# Mutating an antibody Fv against a phage head-tail joining protein

The binder covers a patch of strands and loops on a phage head-tail joining protein from Rhodobacterales. Arginine and lysine side chains lie here among hydrophobic ones, including a tryptophan, a methionine and a pair of isoleucines.

Target sequence: MRIAARDRKIILLQAVTEENEAGEVIPASWEIYARPWAAYQPVSDGERLRAAAVEQKADARFQVLWMPRLAAVNGAFRLRFDGGDWRITGVKEIGFREGLEITAWRLGKGAS

Starting Fv: VH: QVQLQESGPGLVKPSQTLSLTCSFSGFSDSDGNAEWGWIRQPSGKGLEWLAYIRTDGIAYYNPSLKSRLTISKDTSKNQVSLKITSVTAADTAVYFCARDEDDIFGYWGQGTLVTVSS VL: DIQMTQSTSSLSASVGDRVTITCRASQRIDDFLAWYQQKPGKAVKLLIYYAKKRASGVPSRFSGSGSGTDYTLTISSLQQEDFATYFCQQQDDTSYTFGQGTKLEIK

Here is the predicted structure of the unmutated complex.
């Protein structure tokens, strides 16, 4: 698929934290933060290999329109898409407040 | 602040096309998840979602009514319009426009009554 | 389509009462549910979204709860201005449906 229009819905999840038995603040559950339309772009095999060479994970990028609420999203959030949960490794702005690009990898996938 | 105002014909005869317009103010098209929709309420009955249109112009319709509905947006006029073809008495209702963000209808107009009667 | 059922069409209560309004979905909706308040001659008002989150400016006496298919709206201490009709709505992606409404009347 060529770079698609923003025709996919994603779910952004914010952690609801609590303290574990060791006194650490950890995520206990996840609440829906936003449900934006996104352009879904799987990372190419070459790009995945280059990311792995520097010990980074990237399975896909999600492009959404810029909003103040979405600009607050970072690696402490989770993403749900295509029947699975995804870890966010980066969020960068596209243009001047035109869009956001979310880089993520799918939980449960082996090392790739 | 977002403000919404519906405009409609009041009375429409059966088999004609019902045309509704919603004027918006206080928002920006750069609001990435914003969509504009239409919901109706027949007298003494519940609410029925009809359609919404995204900031990029992509439209979605209630499947049970899709063949009769057309939603369109005129960004230069800050207006969204709905047409319902081949109306019957079952289309008599109060028609609301609403602004949808993240599937949440956070802002609604006051509604406009449309009566379909011969 | 996901059908939303509010089994009680009207409910009588007095100022100060605790009121619970229920809504059932025909299938799991994973907290994708909103509650609205409607008064005659006024715009519909969003109260609760994503099952449990209060919309901006909504008094703290309003709360949402539930999961899966069964959801509730609770008003902890009813005020004069709360007499209205309340609708639930499922927030699935592209095919929204509403409950039939529950009218809250003065006892």
């Amino acid at each position: 698929m060529r770079i698609a229009a923003r025709d996919r819905k994603i779910i952004l999840l914010q952690a609801v934290t609590e303290e574990n038995e060791a006194g650490e603040v950890i995520p206990a559950s996840w609440e829906i933060y936003a449900r934006p339309w996104a352009a879904y772009q799987p990372v190419s095999d070459g790009e995945r290999l280059r990311a792995a060479a520097v010990e980074q994970k990237a399975d896909a990028r999600f492009q959404v329109l810029w909003m103040p609420r979405l600009a607050a999203v970072n690696g402490a959030f989770r993403l749900r898409f295509d029947g699975g949960d995804w870890r966010i490794t980066g969020v960068k702005e596209i243009g001047f407040r035109e869009g956001l690009e979310i880089t993520a990898w799918r939980l449960g996938k082996g090392a790739s | 602040q977002v403000q919404l105002q519906e405009s409609g014909p009041g009375l429409v005869k059966p088999s004609q096309t019902l045309s509704l317009t919603c004027s918006f103010s206080g928002f920006s098209d750069s609001d990435g998840n914003a969509e504009w929709g239409w919901i109706r309420q027949p007298s003494g009955k519940g609410l029925e979602w009809l359609a919404y249109i995204r900031t990029d112009g992509i439209a979605y319709y209630n499947p049970s009514l899709k063949s009769r509905l057309t939603i369109s947006k005129d960004t230069s006029k800050n207006q969204v319009s709905l047409k319902i073809t081949s109306v019957t008495a079952a289309d008599t209702a109060v028609y609301f426009c609403a602004r949808d963000e993240d599937d949440i209808f956070g802002y609604w107009g006051q509604g406009t009554l449309v009566t379909v009667s011969s | 389509d996901i059908q939303m059922t509010q089994s009680t069409s009207s409910l009588s209560a007095s100022v100060g009462d605790r009121v619970t309004i229920t809504c059932r979905a025909s299938q799991r909706i994973d907290d994708f549910l909103a509650w609205y308040q409607q008064k005659p001659g006024k715009a519909v008002k969003l109260l609760i979204y994503y099952a449990k989150k209060r919309a901006s400016g909504v008094p703290s006496r309003f709360s949402g709860s539930g999961s899966g298919t069964d959801y509730t709206l609770t008003i902890s201490s009813l005020q004069q201005e709360d007499f209205a009709t309340y609708f639930c709505q499922q927030q699935d992606d592209t095919s929204y449906t509403f409950g039939q409404g529950t009218k809250l009347e003065i006892k």

Every structure and outcome here is a computed view of the interface, not a laboratory measurement. H: and L: mark the binder's heavy and light chains, and target residues have no prefix. Numbering is sequential along each chain. The template is the best design so far, from which each mutant is made.

1. If we swap H:glycine 32 to proline, H:arginine 54 to tryptophan and L:aspartate 92 to glutamate, the Fv is predicted to bind worse. In the template, H:Arg54 hydrogen-bonds to the Arg6 backbone and lies against Trp37, while the other two only graze the target. The mutant cannot be placed reliably. Losing the arginine is a plausible cause, though the swaps cannot be separated.

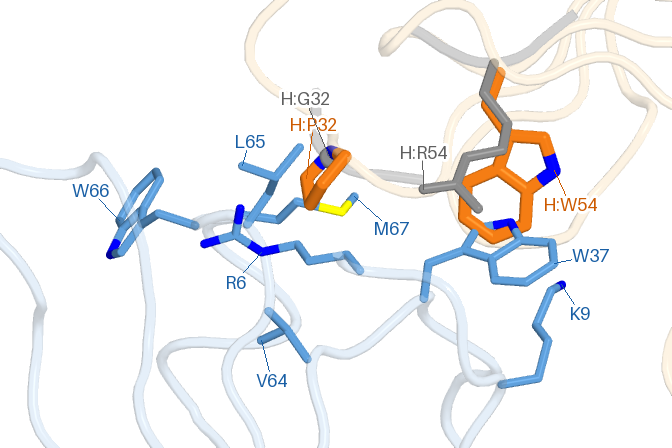
H:arginine 54 to tryptophan and H:glycine 32 to proline, overlaid on the template's pose near Arg6, Trp37 and Met67, with old side chains gray, new ones orange and target residues blue. Dashes in these pictures mark polar contacts in a single prediction; the text counts only contacts that most of the models share.

2. Judged against the template, a mutant with H:tyrosine 60 to isoleucine, L:phenylalanine 32 to isoleucine and L:lysine 53 to leucine has about the same predicted hold. L:Ile32 keeps Ile11 and Arg35 but lets go of Ile32. H:Ile60 loses Trp37, L:Leu53 loses Glu31 and the Ile32 backbone, and H:Asp102 gives up contacts too. These losses leave the unchanged outcome unexplained, and the template stays.

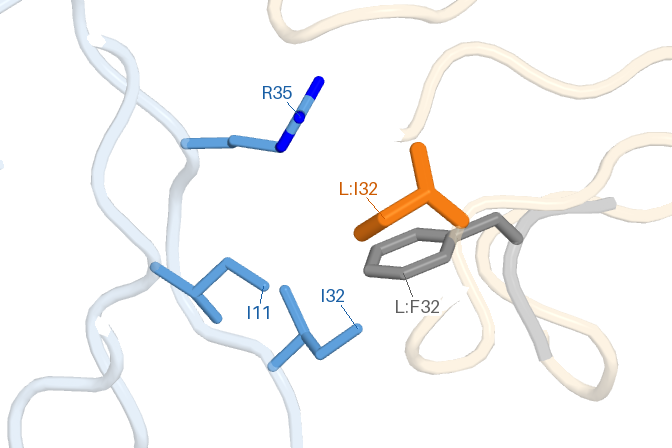
L:phenylalanine 32 to isoleucine, beside Ile11, Ile32 and Arg35.

3. For L:tyrosine 50 to tryptophan, L:lysine 53 to valine and L:glutamine 91 to glutamate, the computed call is no real difference. L:Trp50 stays on Ile32 and trades Arg35 for Tyr33, while L:Val53 makes no lasting contact. L:Glu91 retains the hydrogen bond to Arg35, which uses the binder's backbone and so can survive a new side chain. None is kept.

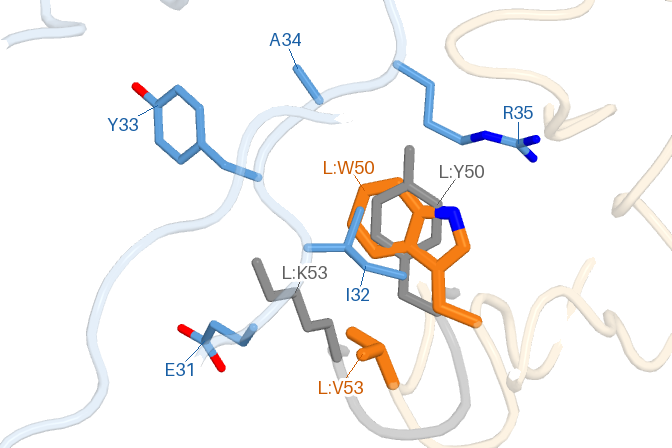
L:tyrosine 50 to tryptophan and L:lysine 53 to valine, along Glu31 through Arg35.

4. One would expect H:glycine 32 to aspartate, H:glutamate 35 to methionine and L:tyrosine 50 to glutamate together to bind more weakly than the template. No dependable pose emerges. Methionine is a poor substitute in H:Glu35's hydrogen bond to Trp37, and glutamate lacks the ring that L:Tyr50 lays against Ile32 and Arg35, so either loss could contribute.

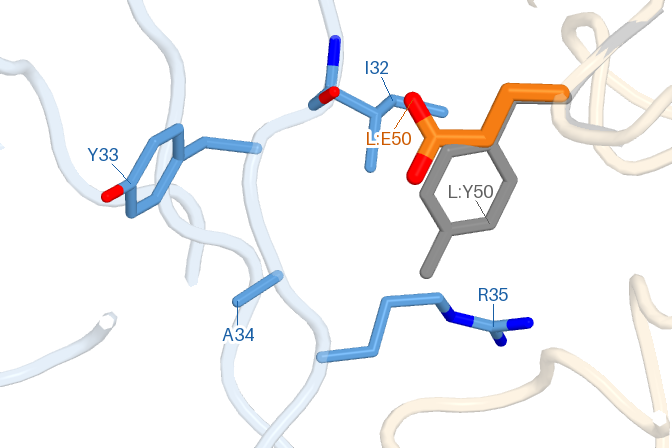
L:tyrosine 50 to glutamate, overlaid on the template's pose near Ile32 and Arg35.

5. H:aspartate 102 to glutamine is predicted to improve binding. This CDR-H3 residue still touches Ala34 and hydrogen-bonds to the Arg35 backbone, but its packing moves from Arg35 to Pro36. A longer, neutral side chain may be easier to bury against this stretch than a carboxylate. The mutant becomes the template.

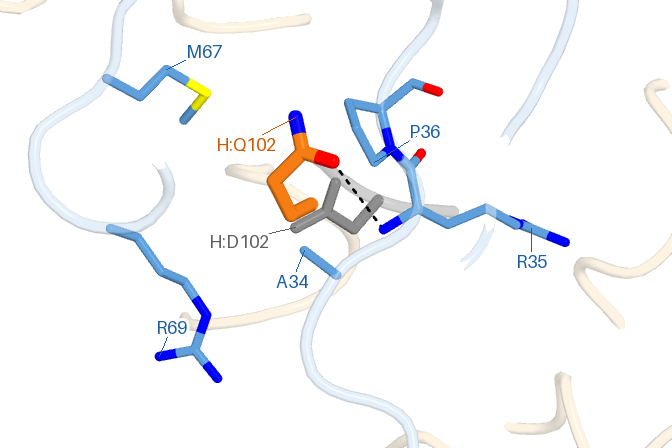
H:aspartate 102 to glutamine, beside Ala34, Arg35 and Pro36.

6. If we swap H:glutamate 101 to serine, H:aspartate 103 to proline and L:phenylalanine 32 to tyrosine, predicted binding is far worse. The mutant's placement is uncertain. Proline cannot supply H:Asp103's salt bridge to Arg35, and tyrosine adds a hydroxyl where L:Phe32 meets Ile11, Ile32 and Arg35. H:Glu101 only brushes Met67, but any of the three swaps could matter.

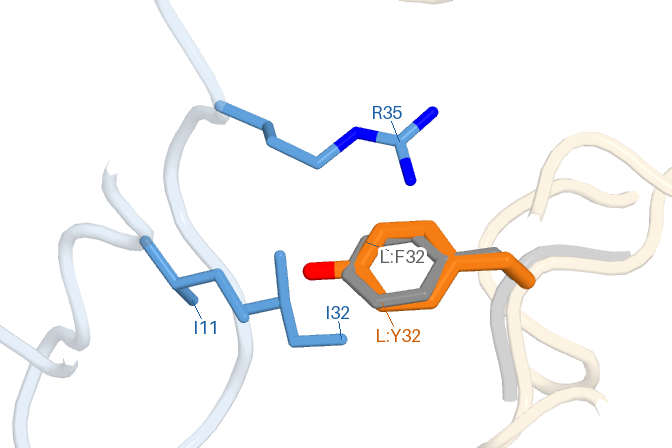
L:phenylalanine 32 to tyrosine, overlaid on the template's pose near Ile11, Ile32 and Arg35.

7. With H:glutamate 101 to arginine alone, the modelled hold is far looser than the template's. There is no trustworthy pose, and the glutamate's faint touch on Met67 does not explain so large a drop. Reversing a charge near a basic surface may be costly, or the swap may disturb CDR-H3.

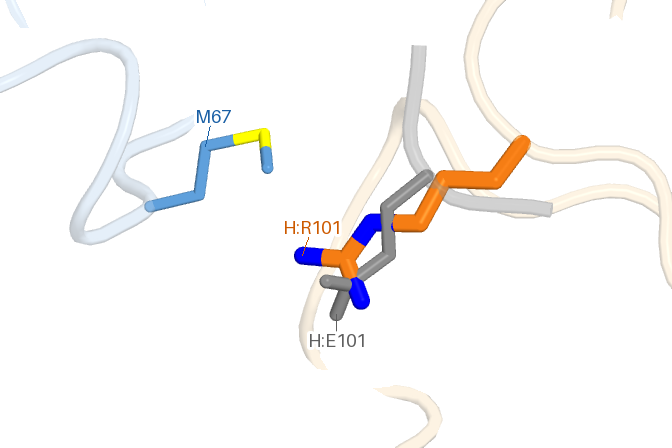
H:glutamate 101 to arginine, near Met67.

8. For H:glutamate 101 to valine, the computed call is worse. Again the complex is poorly defined. Valine adds no positive charge, so repulsion cannot be the whole story at this position. The serine, arginine and valine results all fit a role for the glutamate itself, perhaps in loop shape or overall charge.

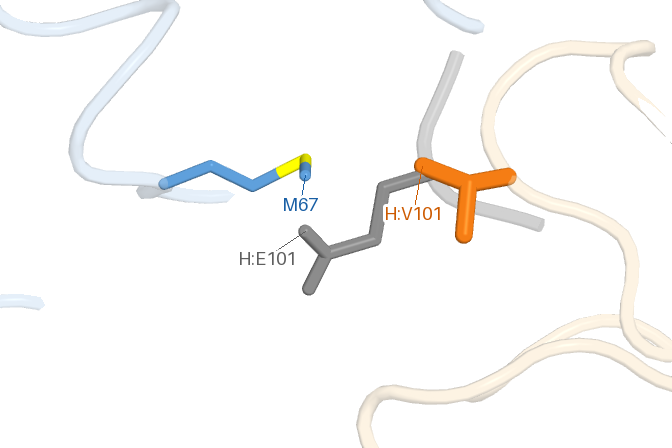
H:glutamate 101 to valine, near Met67.

9. One would expect the H:arginine 54 to tyrosine mutant to bind far more weakly than the template. It finds no convincing pose. Arginine can rest against Trp37 while donating a hydrogen bond to the Arg6 backbone. A rigid aromatic side chain probably cannot do both, which also fits the earlier tryptophan.

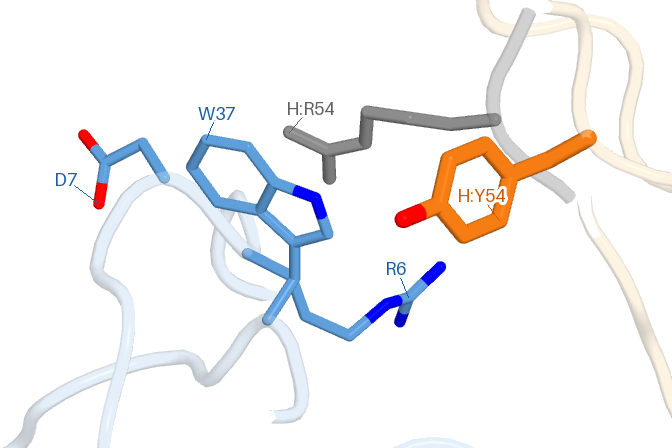
H:arginine 54 to tyrosine, overlaid on the template's pose near Arg6, Asp7 and Trp37.

10. H:threonine 55 to valine makes essentially no difference to predicted binding. These similarly shaped side chains both rest on Leu65, suggesting that the hydroxyl is dispensable. H:Tyr52 gains a hydrogen bond to Trp37 without evident benefit, and the threonine stays.

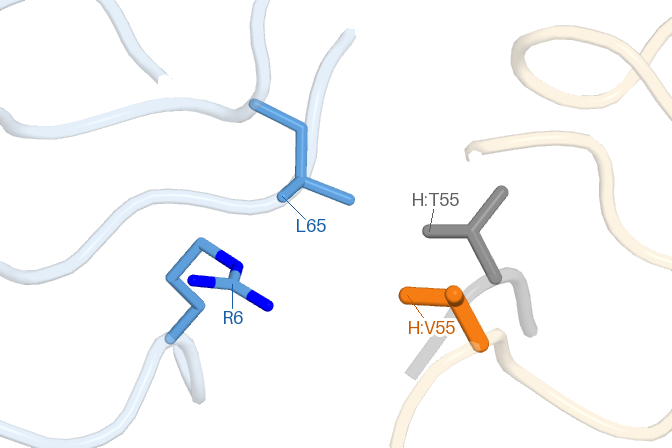
H:threonine 55 to valine, near Arg6 and Leu65.

11. If we swap H:asparagine 33 to proline, the Fv is predicted to bind about equally well. The asparagine hydrogen-bonds to the Trp66 backbone and leans on Met67, whereas proline only skims both. Those contacts may be worth little, or proline's rigidity may compensate. The template is unchanged.

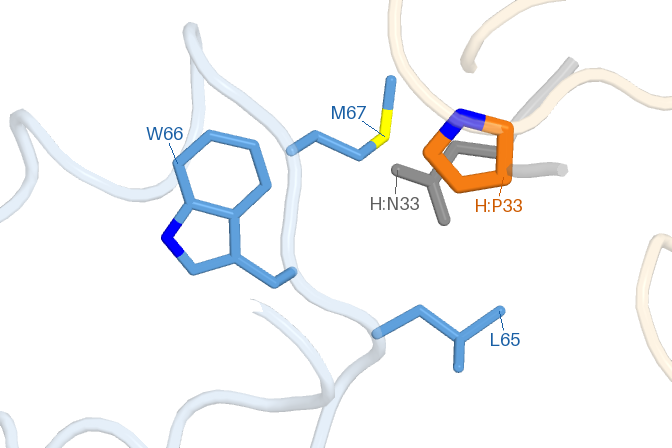
H:asparagine 33 to proline, beside Leu65, Trp66 and Met67.

12. Judged against the template, the mutant with H:aspartate 29 to isoleucine, H:asparagine 33 to aspartate and L:phenylalanine 32 to leucine has a far firmer predicted hold. H:Asp33 leaves Trp66 and Met67 for a salt bridge with Arg6 and packing against Leu65. L:Leu32 keeps Ile11, Ile32 and Arg35, and H:29 has no persistent contact either way. Elsewhere, H:Glu35 regains its bond to Trp37, and H:Gln102 and H:Asp103 settle against Arg35, the glutamine leaving Ala34. The new salt bridge is an attractive explanation, but no swap is tested alone. All three enter the template.

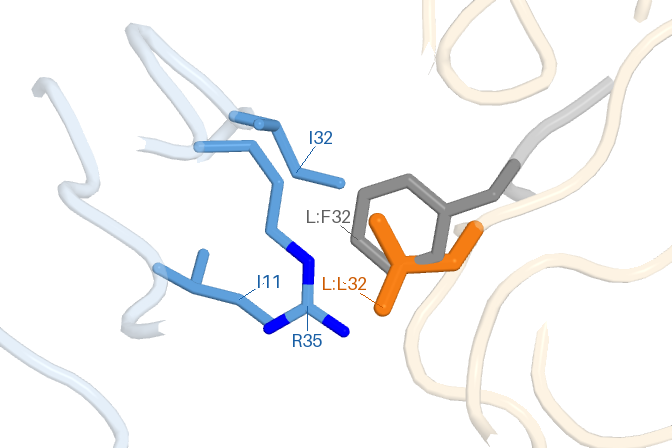
L:phenylalanine 32 to leucine, beside Ile11, Ile32 and Arg35.

13. For H:glutamate 35 to leucine, L:aspartate 30 to threonine and L:tyrosine 50 to histidine, the computed call is far worse. H:Leu35 loses the hydrogen bond to Trp37, L:Thr30 loses a salt bridge with Arg80, and L:His50 reaches Ile32 but no longer Arg35. New links from H:Asp33 to the Trp37 backbone and from H:Asp56 to Arg6 apparently cannot offset the combined losses.

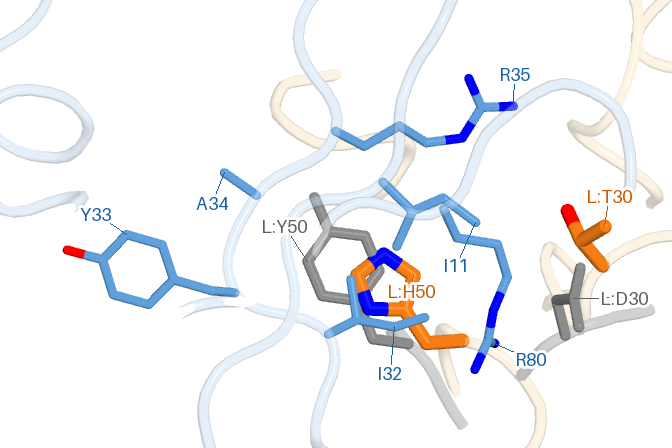
L:tyrosine 50 to histidine and L:aspartate 30 to threonine, near Ile11, Ile32, Arg35 and Arg80.

14. One would expect the L:aspartate 92 to tryptophan mutant to bind about as tightly as the template. A glancing contact with Arg35 becomes a hydrogen bond from the binder's backbone, and L:Tyr96 gains one to Lys9. The indole itself finds no steady partner, which may be why little changes. The swap is not kept.

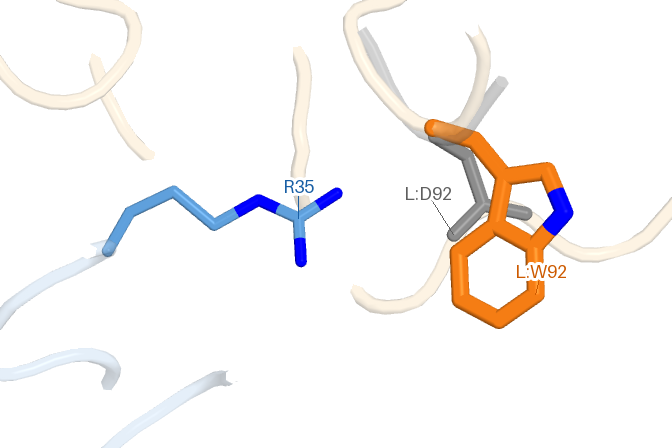
L:aspartate 92 to tryptophan, near Arg35.

15. L:leucine 32 to tryptophan is predicted to impair binding severely. Leucine fits against Ile11, Ile32 and Arg35, whereas the mutant cannot be placed with any certainty. A size limit seems likely: phenylalanine, isoleucine and leucine are accommodated here, while the larger tyrosine and tryptophan appear only in much poorer mutants.

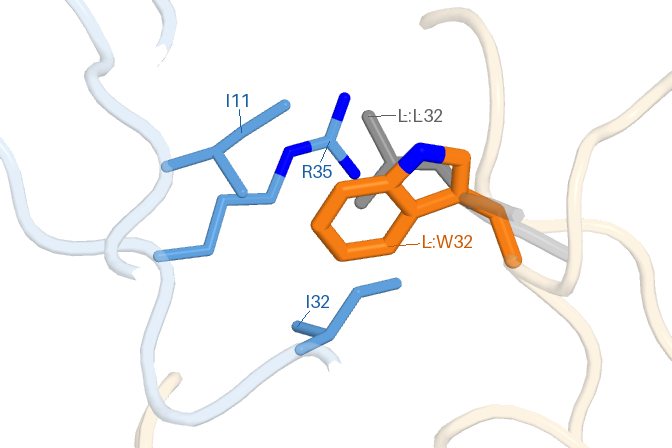
L:leucine 32 to tryptophan, beside Ile11, Ile32 and Arg35.

16. If we swap L:aspartate 30 to glutamine, L:tyrosine 50 to leucine and L:lysine 53 to histidine, predicted binding is far worse. The swaps remove the charge paired with Arg80, the ring against Ile32 and Arg35, and the lysine bonded to the Ile32 backbone. Any relief of repulsion between L:Lys53 and nearby Arg69 seems insufficient, though there is no reliable pose to inspect.

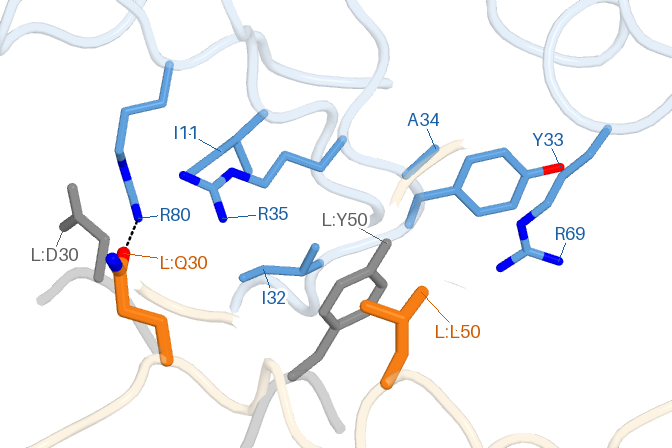
L:tyrosine 50 to leucine and L:aspartate 30 to glutamine, near Ile32, Arg35 and Arg80.

17. With L:aspartate 30 to glutamate, the modelled hold is neither clearly firmer nor looser than the template's. Both acids form the salt bridge with Arg80, suggesting that charge matters more here than length. The aspartate stays.

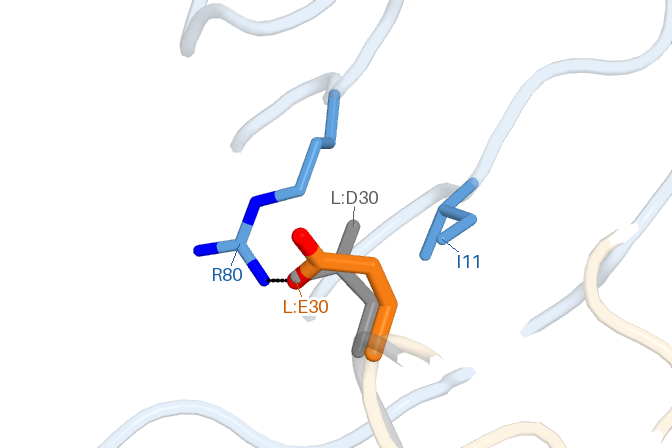
L:aspartate 30 to glutamate, near Ile11 and Arg80.

The best design is mutant 12, which carries H:aspartate 29 to isoleucine, H:asparagine 33 to aspartate, H:aspartate 102 to glutamine and L:phenylalanine 32 to leucine. Its interface is confidently modelled, and it is predicted to bind far better than the starting Fv.

Final Fv: VH: QVQLQESGPGLVKPSQTLSLTCSFSGFSISDGDAEWGWIRQPSGKGLEWLAYIRTDGIAYYNPSLKSRLTISKDTSKNQVSLKITSVTAADTAVYFCARDEQDIFGYWGQGTLVTVSS VL: DIQMTQSTSSLSASVGDRVTITCRASQRIDDLLAWYQQKPGKAVKLLIYYAKKRASGVPSRFSGSGSGTDYTLTISSLQQEDFATYFCQQQDDTSYTFGQGTKLEIK

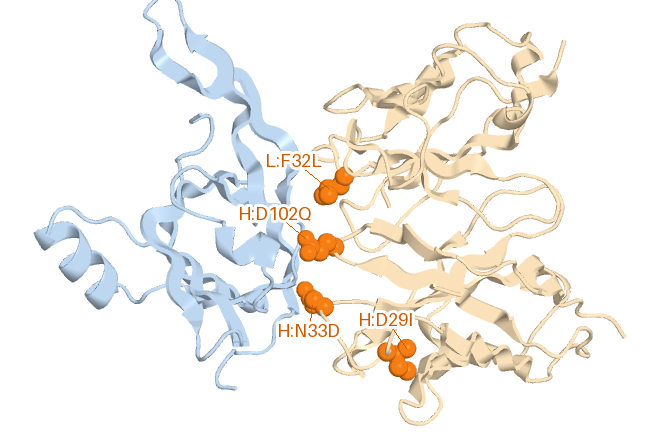
The whole final complex, with the target pale blue, the binder pale orange and side chains that differ from the start as orange spheres.

Against this target, the predictions favor acids facing the basic residues: H:Asp33 at Arg6, H:Asp103 at Lys9 and Arg35, and either aspartate or glutamate at L:30 for Arg80. Along the Arg35 backbone, however, they prefer neutral glutamine to aspartate at H:102. Around Trp37 they favor H:Glu35 as a hydrogen-bond partner and H:Arg54 reaching across to the Arg6 backbone. The isoleucine patch and Arg35 suit a medium-sized hydrophobe at L:32, with a large aromatic at L:50, although the evidence for H:Asp33, H:Glu35, H:Asp103 and L:50 comes from combined swaps. The clearest things to avoid are tryptophan at L:32, an aromatic in place of H:Arg54, and replacing H:Glu101, however little it touches the target.